# Tuning an antibody Fv against a bacterial N-acetyltransferase

The target is the [ribosomal protein bS18]-alanine N-acetyltransferase of an Eisenbacteria bacterium: METSDLVEVAALEARCFADPWSKALFLAELEEREQNYPRVAVQGTRILGYLISWFVADEVHLGNIAVDPEQRSRGIARMLLEDLIHQAELRGSSYIVLEVRVGNESAIRLYRSYGFEDMALRRGYYQDNGEDALIMIRLMGAEA

The starting binder is an antibody Fv, made of heavy-chain and light-chain variable domains: VH: QVQLQQWGAGLLKPSETLSLTCGVYGESLRYYALSWVRQPPGKRLEWIGEINSSGRTYYHPSLKSRVTISLDMSKNQFSLNLTSVTAADTAVYFCARSRSPYLPFFDPWGQGTLVTVSS VL: DIQMTQSPSFVSASVGDRVTITCRASQGIYSYVAWYQQKPGKAPKLVIYAASRLESGVPSRFSGSGSGTEFTLTISSLQPEDFATYYCQHFDDGVSFGQGTKLEIK

Modelled complex:
Amino acid sequence: METSDLVEVAALEARCFADPWSKALFLAELEEREQNYPRVAVQGTRILGYLISWFVADEVHLGNIAVDPEQRSRGIARMLLEDLIHQAELRGSSYIVLEVRVGNESAIRLYRSYGFEDMALRRGYYQDNGEDALIMIRLMGAEA
Amino acid sequence: QVQLQQWGAGLLKPSETLSLTCGVYGESLRYYALSWVRQPPGKRLEWIGEINSSGRTYYHPSLKSRVTISLDMSKNQFSLNLTSVTAADTAVYFCARSRSPYLPFFDPWGQGTLVTVSS
Amino acid sequence: DIQMTQSPSFVSASVGDRVTITCRASQGIYSYVAWYQQKPGKAPKLVIYAASRLESGVPSRFSGSGSGTEFTLTISSLQPEDFATYYCQHFDDGVSFGQGTKLEIK
Repeated sequence: METSDLVEVAALEARCFADPWSKALFLAELEEREQNYPRVAVQGTRILGYLISWFVADEVHLGNIAVDPEQRSRGIARMLLEDLIHQAELRGSSYIVLEVRVGNESAIRLYRSYGFEDMALRRGYYQDNGEDALIMIRLMGAEA
Repeated sequence: QVQLQQWGAGLLKPSETLSLTCGVYGESLRYYALSWVRQPPGKRLEWIGEINSSGRTYYHPSLKSRVTISLDMSKNQFSLNLTSVTAADTAVYFCARSRSPYLPFFDPWGQGTLVTVSS
Repeated sequence: DIQMTQSPSFVSASVGDRVTITCRASQGIYSYVAWYQQKPGKAPKLVIYAASRLESGVPSRFSGSGSGTEFTLTISSLQPEDFATYYCQHFDDGVSFGQGTKLEIK
């Protein structure tokens, strides 16, 4: 993700979410490249989706993943998630953690298909409608 | 390395407000959630609540009406206020860092502050 | 509210002994716990996270296991520095700690 992508990323965010990030928040993600891992999926010059994540010590937090509503069912979310998992492997991270709305069944199925497990439930986590959050974790690199 | 150091008044009278501050050293607060945990003498650890880098708080239901956790990003500090204290609030109070904003596995902890509420 | 109950509350053991501490949640759909060691006058120290993952710098004689509502911490061969109070932690709609297990030298 580069500064030149931010107009498109912010527009995509606004189409995907009721409470979208500002351009300034996305710009802040570009400043600490060792910790911050912002990624875009592109076709030519068109941004099809993006991912926001952070690498902190041995831990990875998946903050957000979004796909253009018109480009869904093309495996773009899988591509972005596979890129993050591969980066976590390269850095020797211990686990990836995320939160997701309990009603987002398609996202939960996607995460489970990549080895994420349910870890905790936070009641009323999402302020827009009081929806609960499911916390999911993918343990990395542990062998018996 | 992240280190937590805490300070504040340790002796209170009933009905006063407990006020503690925790400084975070070695890394930015941006990537972490921060919690207050207390331990009454000879009893179990009790989680009070947390704050993340965006200022979002989450409190234990039994304390929610009396507790405020605040964040000062410019000073890399966070604070605990607990109003209307009684003898039941006598405890060692710890600040602690969560390993992620969503996983309350605490490491490291502050050194602890004994707060005594006189009867 | 999820209550965490540890057993036993108290263990008297010798150096070299194997010790197992059990933590039970009153209810719980998710199976992850943490274990902490606390010495007198000190802050707790994380030993095990995510039920079975060993924290960096913790000796391999410590292990964790369990799922559902029952979780265990095992110390395979006690050392003098292992005498402390041990707490389990579970989180769901907040954080809950067990009442502690005090491990004393015999």

The site is largely a surface of strands and neighboring loops. Hydrophobic target residues such as W54, V56, Y95, V97 and M119 lie among charged ones, including D58, E59, E117 and R122. Residues are numbered sequentially along each chain, not by an antibody convention.

All structures and binding changes here are computed predictions, and none has been measured in the lab. Each mutant is built on and compared with the reference, meaning the best design so far.

## CDR-H3 and the flanking CDR1 loops

Grafting heavy-chain L103I and P104Q onto the starting design improves its predicted grip on the target. In CDR-H3, isoleucine rests on target Y95, V97 and M119 just as leucine does, while glutamine lies against target R122, which proline only grazes. Light-chain R53 and D93 lose hydrogen bonds to the target backbone. A better hydrophobic fit or the fuller contact with the arginine may outweigh that loss, but their effects cannot be separated. Both substitutions enter the reference.

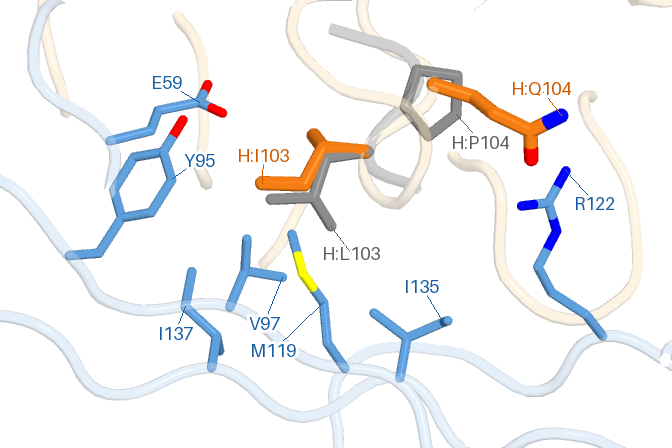
Heavy-chain L103I and P104Q near target Y95, V97, M119 and R122, with old side chains in gray, new ones in orange and target residues in blue. Throughout, dashed lines are the polar contacts of just the one model drawn; the text counts only contacts that most of the models share.

Carrying heavy-chain Y32F and R99G with light-chain Y30L, the binder is predicted to attach far less firmly. Heavy-chain R99, in CDR-H3, forms salt bridges with target D58 and E59 and a hydrogen bond to target Y95, all lost with glycine. In CDR-H1, phenylalanine slips off target V56. In CDR-L1, leucine keeps contact with target A120 but not D118 or M119. The cost may come from thinning several patches at once, and glycine may also make its loop more flexible. The reference stands.

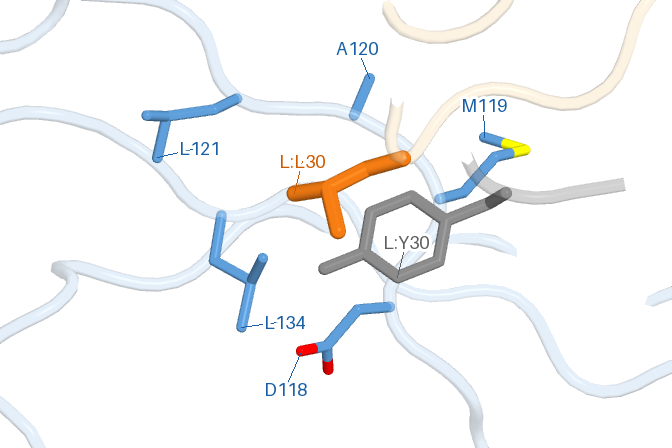
Light-chain Y30L beside target D118, M119 and A120.

Under heavy-chain Y32F, R99Y and Q104D, predicted affinity holds roughly steady. This time phenylalanine stays on target V56. Tyrosine at 99 gives up the arginine's salt bridges, while aspartate at 104 forms a new one with target R122. Elsewhere, heavy-chain Y58 meets target Y125, and light-chain D92 loses its hydrogen bond to target L121. Gains may be offsetting losses, so removing the arginine need not be costly in every setting. None of these substitutions is kept.

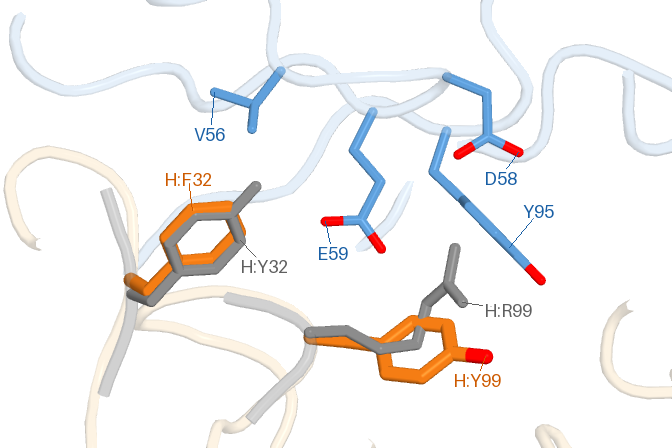
Heavy-chain R99Y and Y32F with target V56, D58, E59 and Y95.

## The patch around target W54

Carrying heavy-chain Y31M, the binder forms a modelled interaction that is weaker than that of the reference. The CDR-H1 tyrosine lies across target Q35, W54 and V56 and hydrogen-bonds to N36. Methionine retains only the contacts with W54 and V56. A slim, flexible side chain probably covers this surface less well than a flat ring, and tyrosine stays.

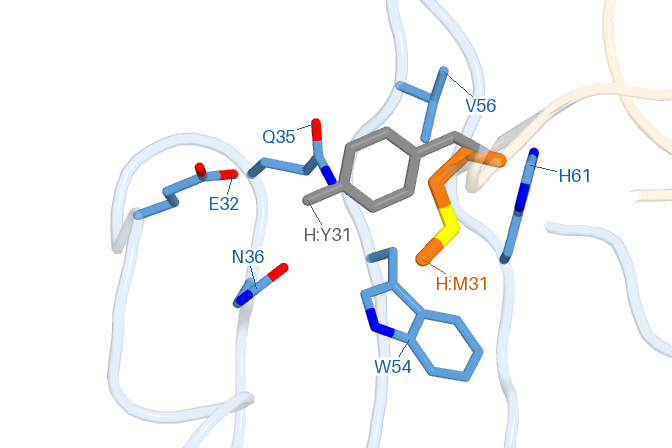
Heavy-chain Y31M near target Q35, N36, W54 and V56.

With heavy-chain P101I applied, binding is expected to be enhanced. This CDR-H3 position keeps its backbone hydrogen bond to target R122, and isoleucine adds contact with target W54. Neighboring heavy-chain Y102 now reaches target L62, and heavy-chain Y58 settles against target Y125. A branched hydrocarbon suits a tryptophan ring, although releasing proline's constraint on the backbone may also help. This mutant becomes the reference.

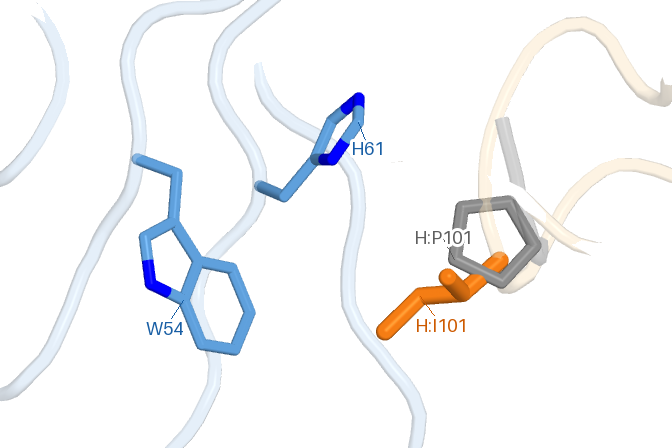
Heavy-chain P101I with target W54 and H61.

Grafting heavy-chain Y31F and Y58F onto the reference tightens its computed grip. Each substitution removes a hydroxyl and preserves a ring. Heavy-chain F31 loses the hydrogen bond to target N36 but still covers Q35, W54 and V56, and adds H61. In CDR-H2, F58 stays against target Y125 without bonding to its backbone. Elsewhere, light-chain R53 regains its bond to the backbone of target M140, and heavy-chain Y102 leaves target L62. The rings appear to matter more than their hydroxyls, though neither substitution is tested alone. Both are carried forward.

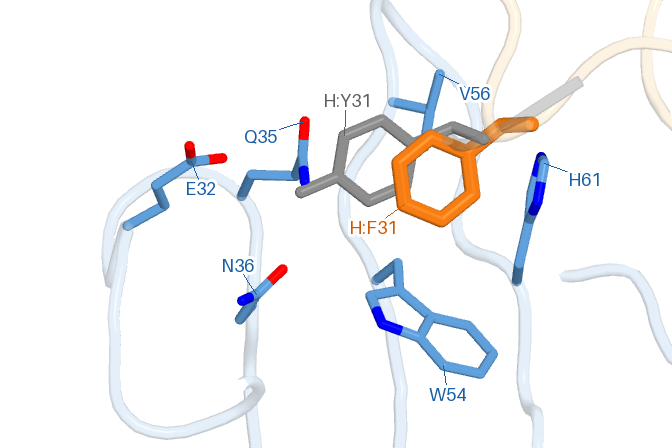
Heavy-chain Y31F among target Q35, N36, W54, V56 and H61.

## The light chain along target E117 to R123

Carrying light-chain S31G, the binder is predicted to attach about as firmly as before. Neither serine nor glycine makes lasting contact with the target from this CDR-L1 position, which probably explains the indifference. The reference keeps serine.

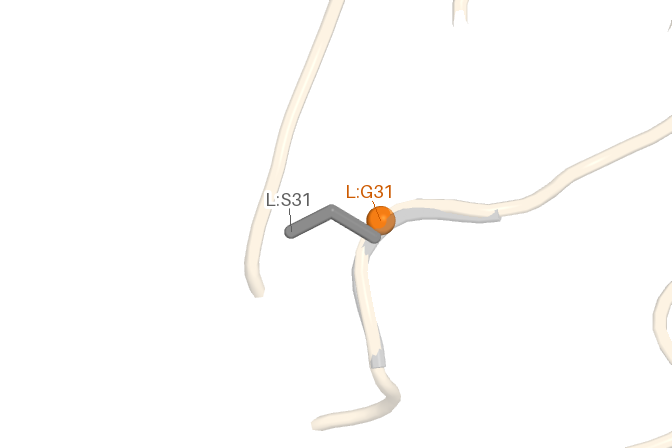
Light-chain S31G, with no target residue near enough to be drawn.

Under light-chain D92N, computed affinity stays about level. In CDR-L3, both residues touch target A120 and hydrogen-bond to the backbone of L121. The negative charge therefore seems unnecessary, since a neutral amide of similar shape does the same job. The substitution is not adopted.

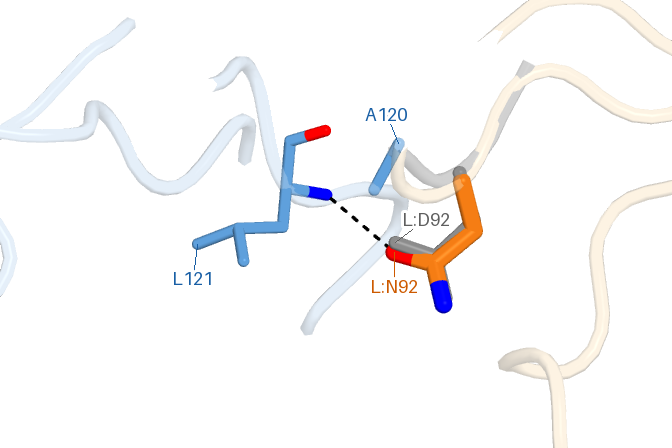
Light-chain D92N beside target A120 and L121.

Carrying light-chain D93Y, the binder forms a predicted interaction that roughly matches that of the reference. Tyrosine gives up a salt bridge with target R123 while still lying against it, and gains packing with target L121 and a hydrogen bond to D132. The main-chain hydrogen bond between this position and target L121 persists. The side-chain exchange looks like an even trade, and the reference is unchanged.

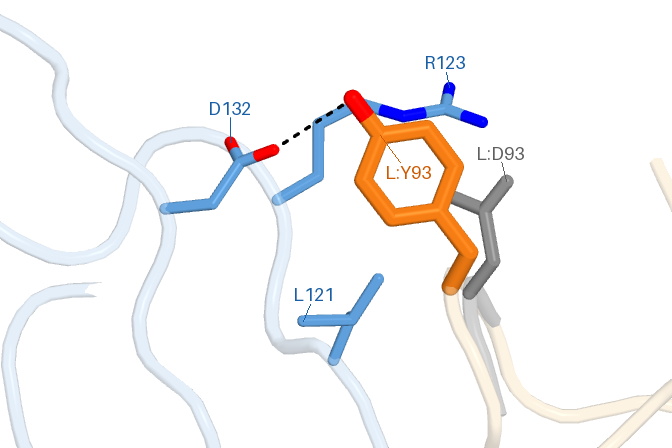
Light-chain D93Y with target L121, R123 and D132.

With light-chain Y32V applied, binding is expected to be reduced. This CDR-L1 tyrosine spans target E117, D118, M119 and I137 and hydrogen-bonds to E117, whereas valine reaches only M119. Some nearby packing also disappears: heavy-chain Q104 with target R122, heavy-chain F105 with target M119, and light-chain Y30 with target L134. Valine is probably too short for this position, and it has no hydroxyl to offer the glutamate. Tyrosine is retained.

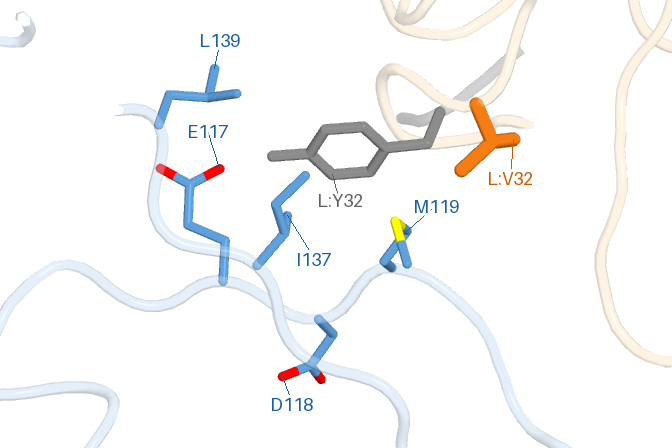
Light-chain Y32V near target E117, D118, M119 and I137.

## Aromatic and charged contacts across both chains

Grafting heavy-chain F31R onto the reference loosens its predicted grip. Arginine gains a salt bridge with target E29 and keeps W54 and V56, but loses Q35 and H61. Together with the methionine mutant, this suggests that the patch prefers an aromatic ring, and that a new charge pair does not repay its removal. Phenylalanine stays.

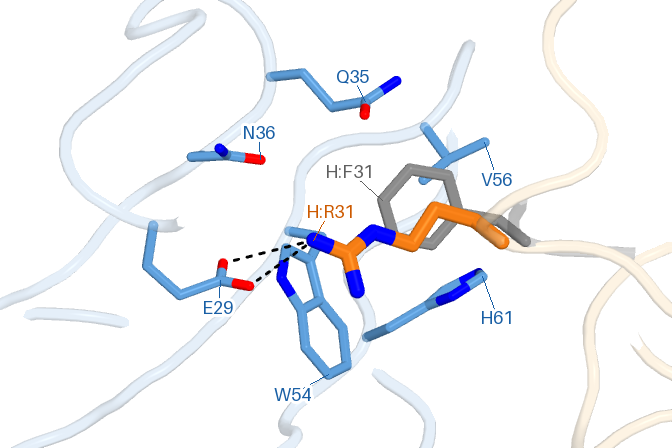
Heavy-chain F31R with target E29, Q35, W54, V56 and H61.

Carrying light-chain Y30R and D93Q, the binder is expected to attach with much the same firmness. Arginine loses target L134 but still runs along D118, M119 and A120, so its long side chain may stand in for the ring better than leucine does. Glutamine swaps the salt bridge with target R123 for a hydrogen bond and preserves the main-chain bond to target L121. Neither substitution is carried forward.

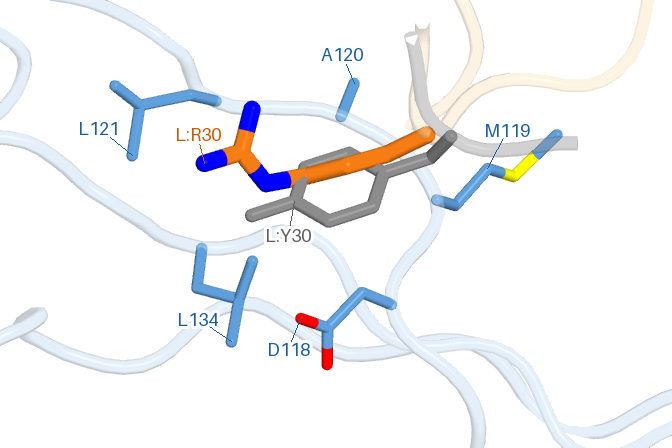
Light-chain Y30R beside target D118, M119, A120 and L134.

Under light-chain D92E, modelled affinity is essentially unchanged. The longer glutamate leaves target A120, and the position now bonds to the backbone of target L121 through its own main chain. Heavy-chain Q104 and F105 and light-chain Y30 shed the same contacts as in the light-chain Y32V mutant. That they do so without clear cost suggests the valine's penalty arises mainly at its own position. The reference stands.

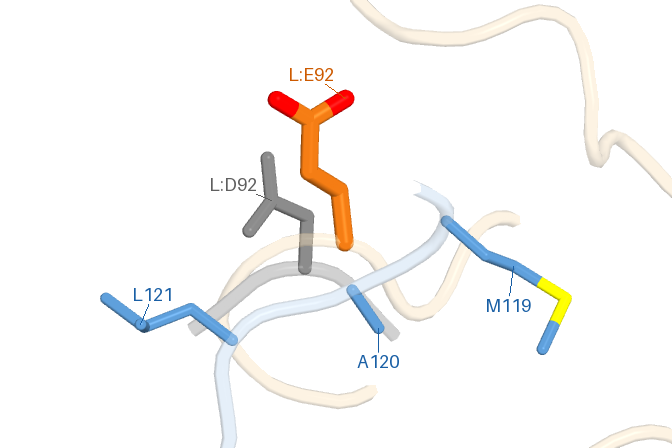
Light-chain D92E near target M119, A120 and L121.

Carrying heavy-chain Y102L with light-chain D92N and D93G, the binder forms a predicted interaction that is stronger than that of the reference. In CDR-H3, leucine keeps the tyrosine's contacts with target H61, V97, L98, E99 and I135, adds Y125, and bonds to R122 through its backbone. Light-chain N92 behaves like the aspartate, while light-chain G93 uses its main chain to bond with target L121 and R123. Elsewhere, light-chain F91 reaches target R122, and heavy-chain R30 and S100 gain hydrogen bonds. Heavy-chain F31 leaves target H61, and heavy-chain R99 loses its salt bridge with target E59.

Because light-chain D92N alone makes little difference, the gain plausibly involves the leucine, the glycine or the combination. All three substitutions are kept.

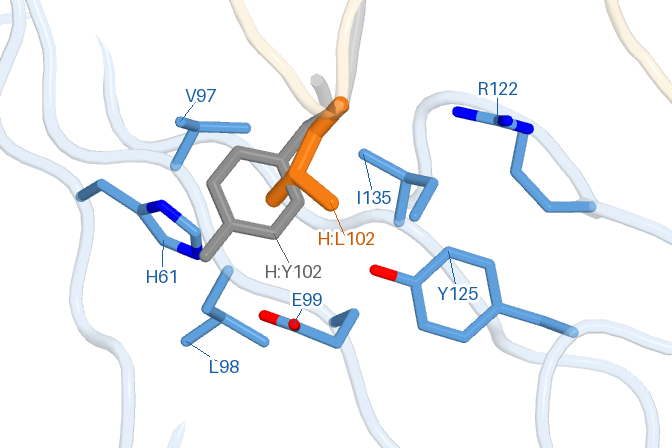
Heavy-chain Y102L among target H61, V97, L98, E99, R122, Y125 and I135.

## The whole interface

This last mutant is the best design overall, and its predicted binding is far better than that of the start. It combines heavy-chain Y31F, Y58F, P101I, Y102L, L103I and P104Q with light-chain D92N and D93G: VH: QVQLQQWGAGLLKPSETLSLTCGVYGESLRFYALSWVRQPPGKRLEWIGEINSSGRTFYHPSLKSRVTISLDMSKNQFSLNLTSVTAADTAVYFCARSRSILIQFFDPWGQGTLVTVSS VL: DIQMTQSPSFVSASVGDRVTITCRASQGIYSYVAWYQQKPGKAPKLVIYAASRLESGVPSRFSGSGSGTEFTLTISSLQPEDFATYYCQHFNGGVSFGQGTKLEIK

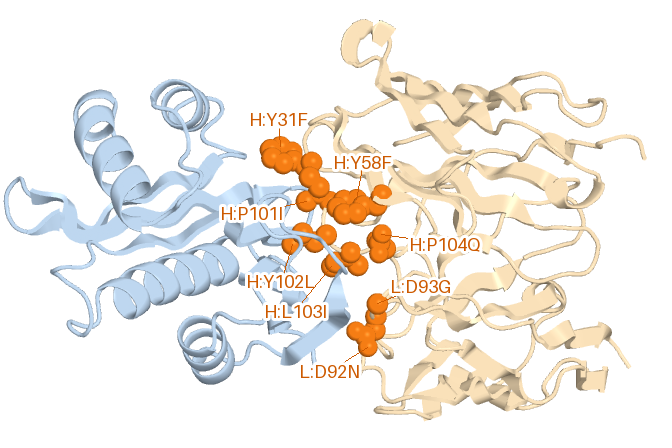
The final complex, with the target in pale blue, the binder in pale orange and side chains that differ from the start as orange spheres.

The predictions favor a hydrophobic CDR-H3, with heavy-chain L102, I103 and F105 covering the surface around target V97, M119 and I135. They also prefer isoleucine to proline at heavy-chain 101. This is the only gain traced to a single substitution, although its contact with target W54 is not evident in the final model.

Around that core, they favor an aromatic ring at heavy-chain 31, against target W54 and V56, and tyrosine at light-chain 32, reaching target E117 and I137. Heavy-chain 58 needs no hydroxyl to lie against target Y125. Heavy-chain R30, E50 and R99 pair with opposite charges on the target, though their individual worth is untested. Light-chain 92 and 93 hold the target's backbone and tolerate the loss of their charge, while light-chain 30 appears to accept tyrosine or arginine.

The predictions argue against replacing the ring at heavy-chain 31 with a flexible side chain, even one that gains a salt bridge, and against shortening light-chain 32 to valine. They disfavor most strongly the mutant that trims heavy-chain 32 and 99 and light-chain 30 together.